User: The target is a lipocalin-like domain-containing protein from unclassified Gemmatimonadota.

Target sequence: MKRIQRLLAVSAVAAVACSDSFQPSVSNVSGIYQAQSFTTTDNAGTHDWIVAGASLELLLTPQGTSSGQLVVPDTTASGGFLIALLIGSWTLTGDIIKFDQAVDTFVRDLAWIATKDRLTADQTLGTGTRIKVVLTRQPL

Starting nanobody, numbered sequentially: EVQLVESGGGLVQTGDSLRLSCAASGSISSIDSMAWFRQAPGKQRELVARVSDIFPIQYADFAKVRFTISRDTAKQTVYLQMSSLRPEDTAVYYCAVITVRGTYWGQGTQVTVSS

This is the structural model for those sequences.
Amino acid sequence: MKRIQRLLAVSAVAAVACSDSFQPSVSNVSGIYQAQSFTTTDNAGTHDWIVAGASLELLLTPQGTSSGQLVVPDTTASGGFLIALLIGSWTLTGDIIKFDQAVDTFVRDLAWIATKDRLTADQTLGTGTRIKVVLTRQPL
Amino acid sequence: EVQLVESGGGLVQTGDSLRLSCAASGSISSIDSMAWFRQAPGKQRELVARVSDIFPIQYADFAKVRFTISRDTAKQTVYLQMSSLRPEDTAVYYCAVITVRGTYWGQGTQVTVSS
């Protein structure tokens, strides 16, 4: 049985990448990013993960390493939080950032669009769930 | 309502590999997760592995090295690849969908590992 990738066609991502006001480079994309918004949308509606208590922080170094943390509320009866350490590497191709991290989260699976002081992912997964995340570069 | 159908269980020998499959029908939301649990005779049902759109993949300690959970997201199907099987892995394996309102269970599939 062949594995089917969860990523959908990338045509919408390419359209966003045509902005001419910012040209991503390793130096101007590096930094600390925190999620300003983080939502999923499905047949049941839109769920705001920031309001629910989630957080996402990423450090991108000029050397191509990544670190950071994804914290997500656990929806089981016991509650609590699930935490992933986002240690690995990042690459930039055009305006697209990809992460290569040991922990298997959506952060590793998605393509991220770099614009000035922002990383954005907006994709519909194979489940039909649309995941939207806006990370904002933090001042030093 | 969610309906779950497991397959792939059977009798194998120590050291063998086995792949379990579970297909879900019905609506599964982005805050829900799919999981494998197991229950050996006389023991409580225990989590093996759990996956969702958002949550990091979780493995029980006994499963971290030898088992891999994966998903065919287009078909709402979850798999459990089990390798280096041991007699203590003998159990009924249950597919589950975990929601805030409760857990939906499959009928279970028997895995028996002989020495």

All structures and binding changes here come from computer predictions, not from laboratory measurements.

What would you expect from applying I54F/R101K to the binder?

Expert: Expect much weaker binding, with no reliable pose predicted. The binder's Ile54, in CDR2, nestles among the target's Phe38, Thr40, Trp49, Val72, Phe106 and Ile131, while Arg101 in CDR3 has no lasting contact. A rigid phenyl ring may not fit that largely hydrophobic cluster, though the changes are not separated.

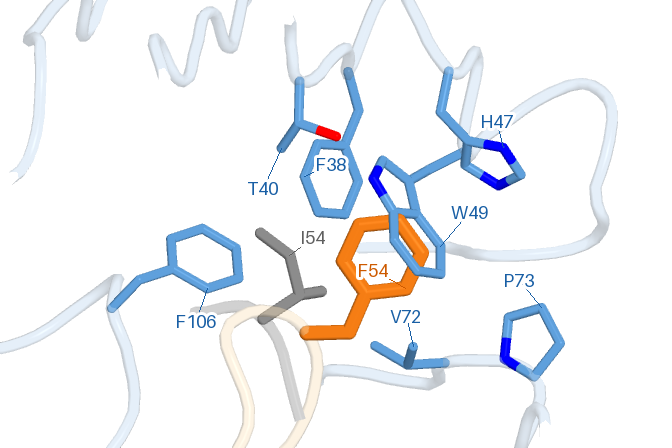
I54F near the target's Phe38, Trp49 and Phe106, with the old side chain gray, the new one orange and target residues blue. Here and below, any dashes link polar atoms that lie close in one sampled model; the description keeps to bonds found in a majority of the models.

User: Does the D53T mutant gain or lose affinity?

Expert: It loses predicted affinity, and its pose becomes uncertain. Asp53 in CDR2 rests on the target's Leu125 and Thr127 and hydrogen-bonds to Thr127 and Thr129. Threonine's hydroxyl probably cannot replace the carboxylate as a partner for these threonines.

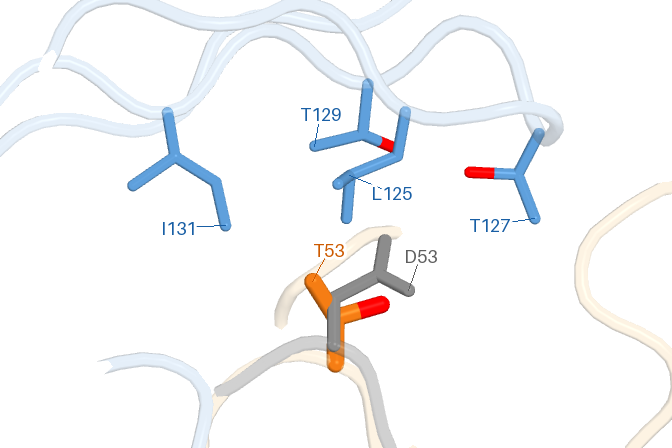
D53T beside the target's Leu125, Thr127 and Thr129.

User: If the current lead acquires D53S/F55Q, which way does binding move?

Expert: Sharply downward in the prediction, with no settled pose. Besides removing the binder's Asp53 carboxylate, this mutant replaces Phe55, which lies against the target's Trp49, Val72, Pro73, Asp74, Thr75 and Leu82. Polar glutamine may suit that partly greasy surface poorly, but either change could be responsible.

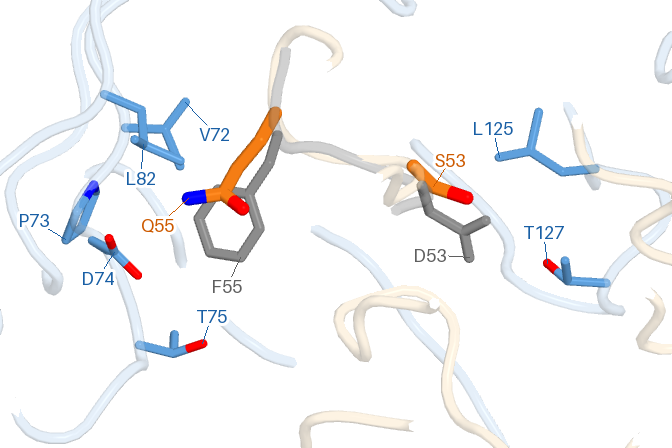
D53S/F55Q with the target's Val72, Leu82, Leu125 and Thr127.

User: Does R50Y/S52N bring stronger binding than the current lead?

Expert: No, predicted binding weakens greatly, and the binder cannot be placed reliably. In CDR2, Arg50 forms a salt bridge with the target's Asp74, whereas Ser52 has no consistent partner. Losing that charge pair is a plausible cause, although Asn52 could also disturb the loop.

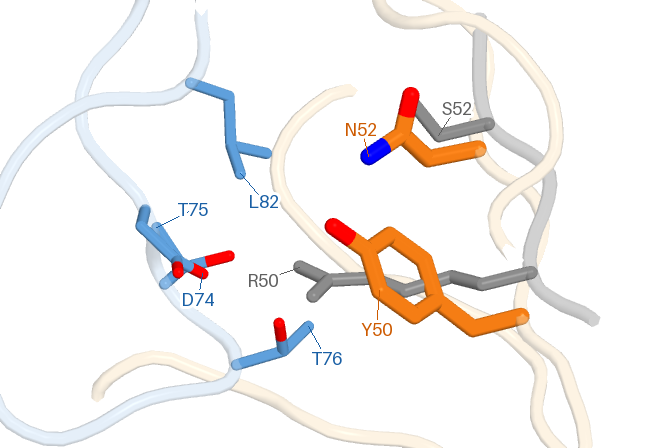
R50Y/S52N near the target's Asp74, Thr75 and Thr76.

User: Is S30Q/R50P enhancing, neutral or detrimental?

Expert: Strongly detrimental, as modelled, leaving the pose unresolved. Ser30 in CDR1 hydrogen-bonds to the target's Thr40 and Asp42, and longer glutamine may not keep that geometry. Proline also removes the binder's Arg50 salt bridge and could distort the backbone.

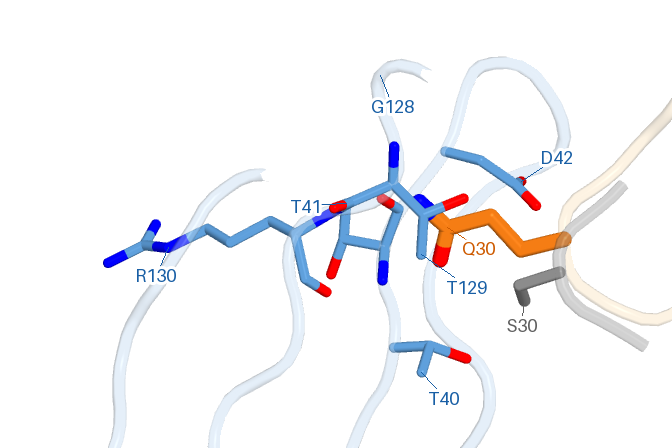
S30Q near the target's Thr40, Asp42 and Thr129.

User: What would you expect from I54M alone?

Expert: Expect far weaker binding, without a dependable pose. Methionine is hydrophobic too, but longer, unbranched and more flexible. The cluster around the target's Phe38, Trp49 and Phe106 therefore seems to select for isoleucine's shape.

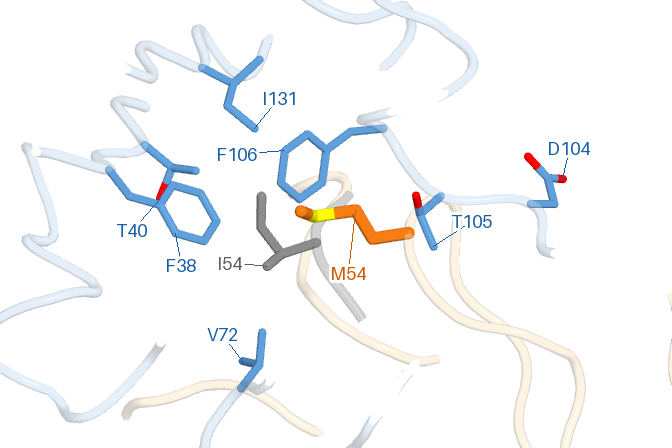
I54M among the target's Phe38, Val72 and Phe106.

User: Does I54M/Q58L gain or lose affinity?

Expert: It loses heavily in predicted affinity, again with no clear pose. Gln58 in CDR2 leans on the target's Leu82, so leucine looks chemically reasonable. It does not rescue I54M, however, and its own effect remains unknown.

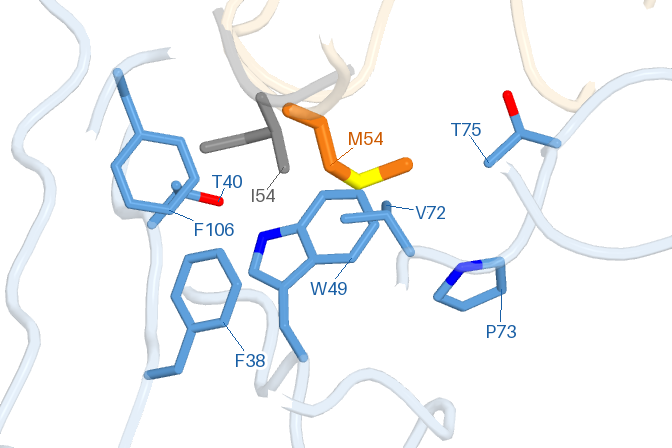
I54M with the target's Phe38, Trp49 and Val72.

User: If the current lead acquires F55W, where does binding go?

Expert: Downward, most likely, and the modelled pose is doubtful. Tryptophan keeps the aromatic character of the binder's Phe55, but its larger ring may crowd the surface around the target's Val72 and Leu82.

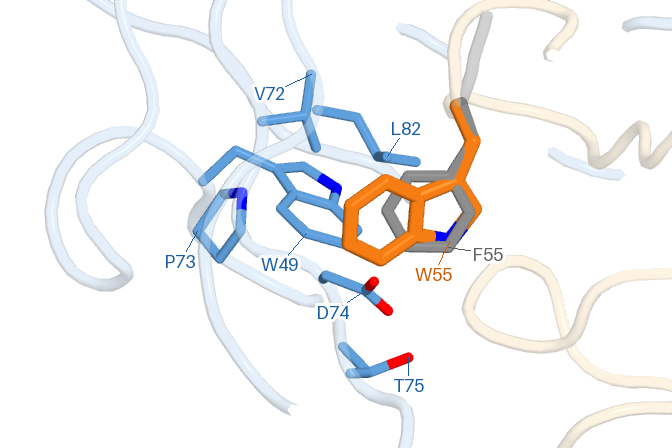
F55W beside the target's Trp49, Val72 and Leu82.

User: Does P56G/V100R strengthen binding?

Expert: Yes, stronger binding is predicted, making this the current lead. Pro56 in CDR2 sits on the target's Leu82, Ala84 and Thr105, whereas glycine only grazes Asp104. In CDR3, Val100 touches the target's Thr75, while arginine lies against His47 and hydrogen-bonds to the Thr46 backbone.

The pose also shifts. The binder's Asp32 meets the target's Trp49, its Phe37 and Arg50 reach Thr76, and its Ser30 loses Thr40 and a backbone hydrogen bond to Asp42. The binder's Phe55 now covers the target's Leu70, Val72, Leu82, Ile83 and Ala84. Glycine's flexibility may permit this repositioning, but neither change is isolated.

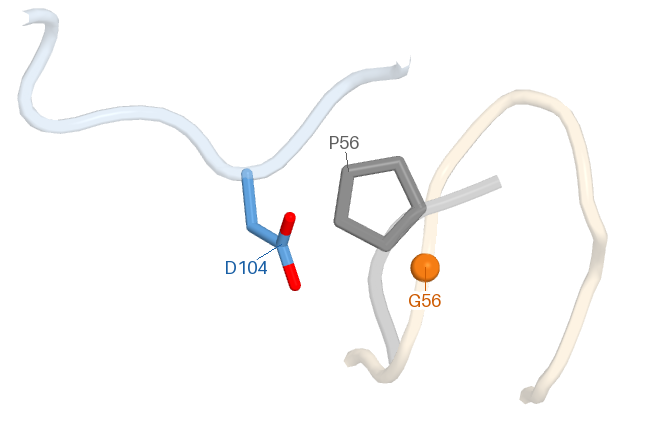
P56G beside the target's Asp104.

User: How would you classify F55Y/G56R?

Expert: Strongly detrimental, by prediction. The binder's Tyr55 keeps only the target's Val72 and Leu82, perhaps because its hydroxyl suits the hydrophobic patch poorly. Its Arg56 contacts the target's Thr105 and forms salt bridges with Asp104 and Asp109, so new charge pairs do not guarantee a better interface.

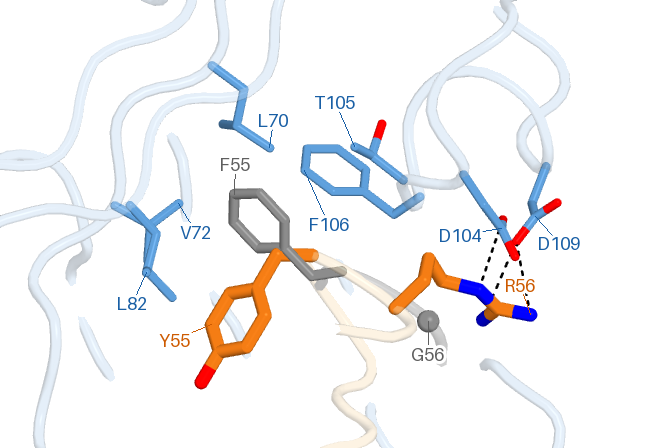
F55Y/G56R with the target's Leu70, Leu82, Asp104 and Asp109.

User: What would you expect from G56Q?

Expert: Expect much weaker binding, with no trustworthy pose. The binder's Gly56 hardly contacts the target, only brushing Asp104, so its value probably lies in its small size or backbone freedom.

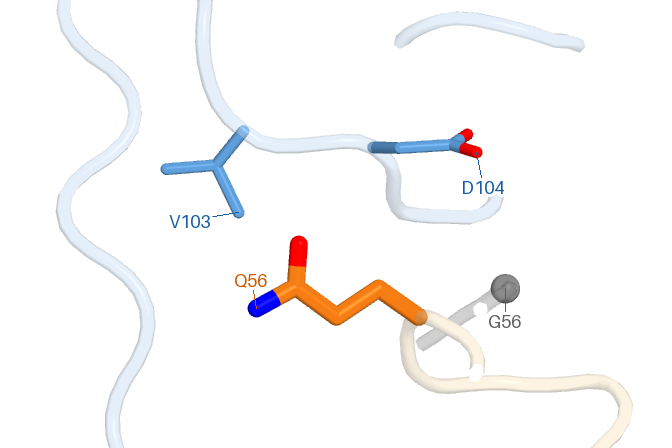
G56Q near the target's Val103 and Asp104.

User: Does G56L/R100E gain or lose affinity?

Expert: It loses a great deal of predicted affinity, and no convincing pose emerges. Leucine again adds bulk at binder position 56. Glutamate reverses the charge of the binder's Arg100 and cannot donate its hydrogen bond to the target's Thr46 backbone. Either could contribute.

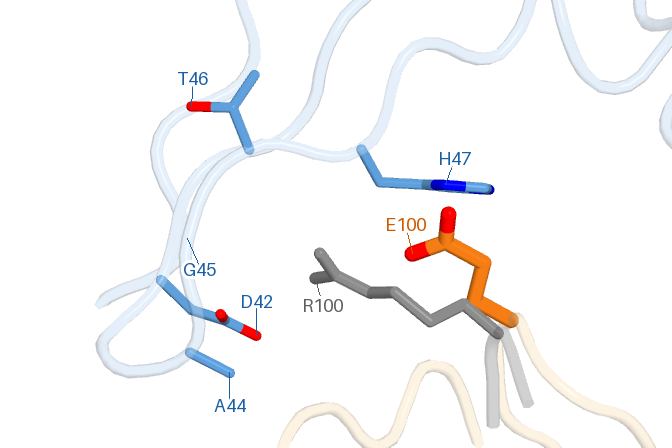
R100E near the target's Asp42, Thr46 and His47.

User: If the current lead acquires D32W, which way does binding move?

Expert: Upward, the prediction says, and this becomes the current lead. Asp32 in CDR1 touches the target's Trp49, while tryptophan lies against both Trp49 and His47. A broad aromatic face probably suits those rings better than a carboxylate, even though the binder's Arg100 loses contact with His47.

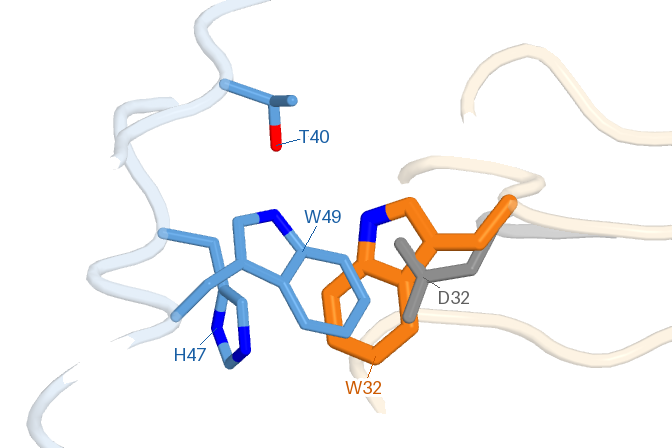
D32W beside the target's His47 and Trp49.

User: Does F55M/R100P bring stronger binding?

Expert: Yes, computed binding improves, and both changes enter the current lead. The binder's Met55 keeps the target's Leu70, Val72, Leu82 and Ala84 but not Ile83, while Pro100 gives up the Thr46 hydrogen bond and finds no stable partner.

The binder's Ser29 takes over from Ser30 in hydrogen-bonding to the target's Asp42, and Ser30 now touches Thr127 and bonds to Thr129. The binder's Ile54 loses a backbone hydrogen bond to the target's Phe106, and its Trp105 leaves Thr76. Methionine may mould to the patch, or proline may stiffen CDR3, but the contacts do not settle the cause.

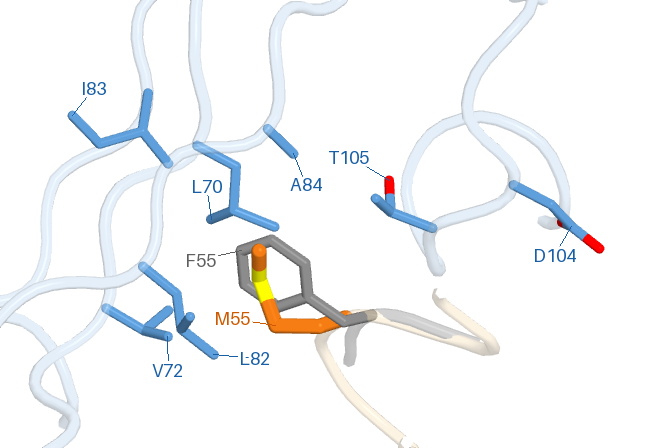
F55M among the target's Leu70, Val72, Leu82 and Ala84.

User: Is I54V/I98T enhancing, neutral or detrimental?

Expert: Strongly detrimental in the model. The binder's Val54 still meets the target's Phe38, Trp49 and Phe106, though it may fill the space less well. In CDR3, Ile98 rests on the target's Thr76, whereas threonine only skims Asp74, Thr75 and Thr76. The binder's Ser29 and Ser30 lose their new contacts, and Ser30 returns to the target's Asp42. Looser packing at either changed site could explain the decline.

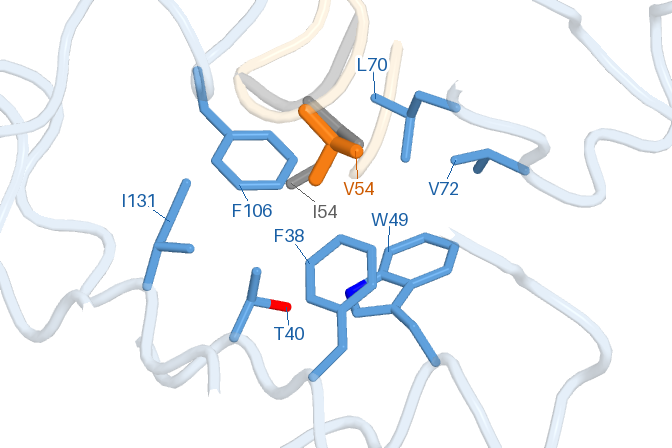
I54V among the target's Phe38, Trp49 and Phe106.

User: Which design is best overall?

Expert: The one carrying D32W/F55M/P56G/V100P relative to the start. It has a confident modelled interface and is predicted to bind far better than the starting nanobody.

Its sequence: EVQLVESGGGLVQTGDSLRLSCAASGSISSIWSMAWFRQAPGKQRELVARVSDIMGIQYADFAKVRFTISRDTAKQTVYLQMSSLRPEDTAVYYCAVITPRGTYWGQGTQVTVSS

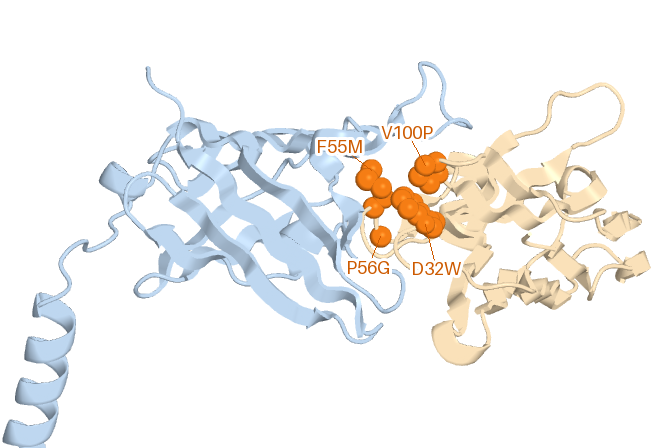
The final complex, with the target pale blue, the binder pale orange and side chains that differ from the start as orange spheres.

User: What does this target want from a binder?

Expert: The predictions favor a hydrophobic core in CDR2: isoleucine at 54 against the target's Phe38, Trp49 and Phe106, and methionine or phenylalanine at 55 against Leu70, Val72, Leu82 and Ala84. Alongside, they favor glycine at 56, aspartate at 53 for the target's Thr127 and Thr129, and arginine at 50 for its Asp74.

In CDR1, they favor tryptophan at 32 beside Ile31, both covering the target's His47 and Trp49, with the binder's Ser29 and Ser30 supplying hydrogen bonds. In CDR3, the binder's Ile98 and Thr103 rest on the target's Thr76, while position 100 needs no direct contact.

They argue against reshaping binder position 54, removing the charge at 50 or 53, putting larger or polar residues at 55, and adding bulk at 56. Only D53T, I54M, F55W and G56Q show these penalties in isolation, so the rest is less certain.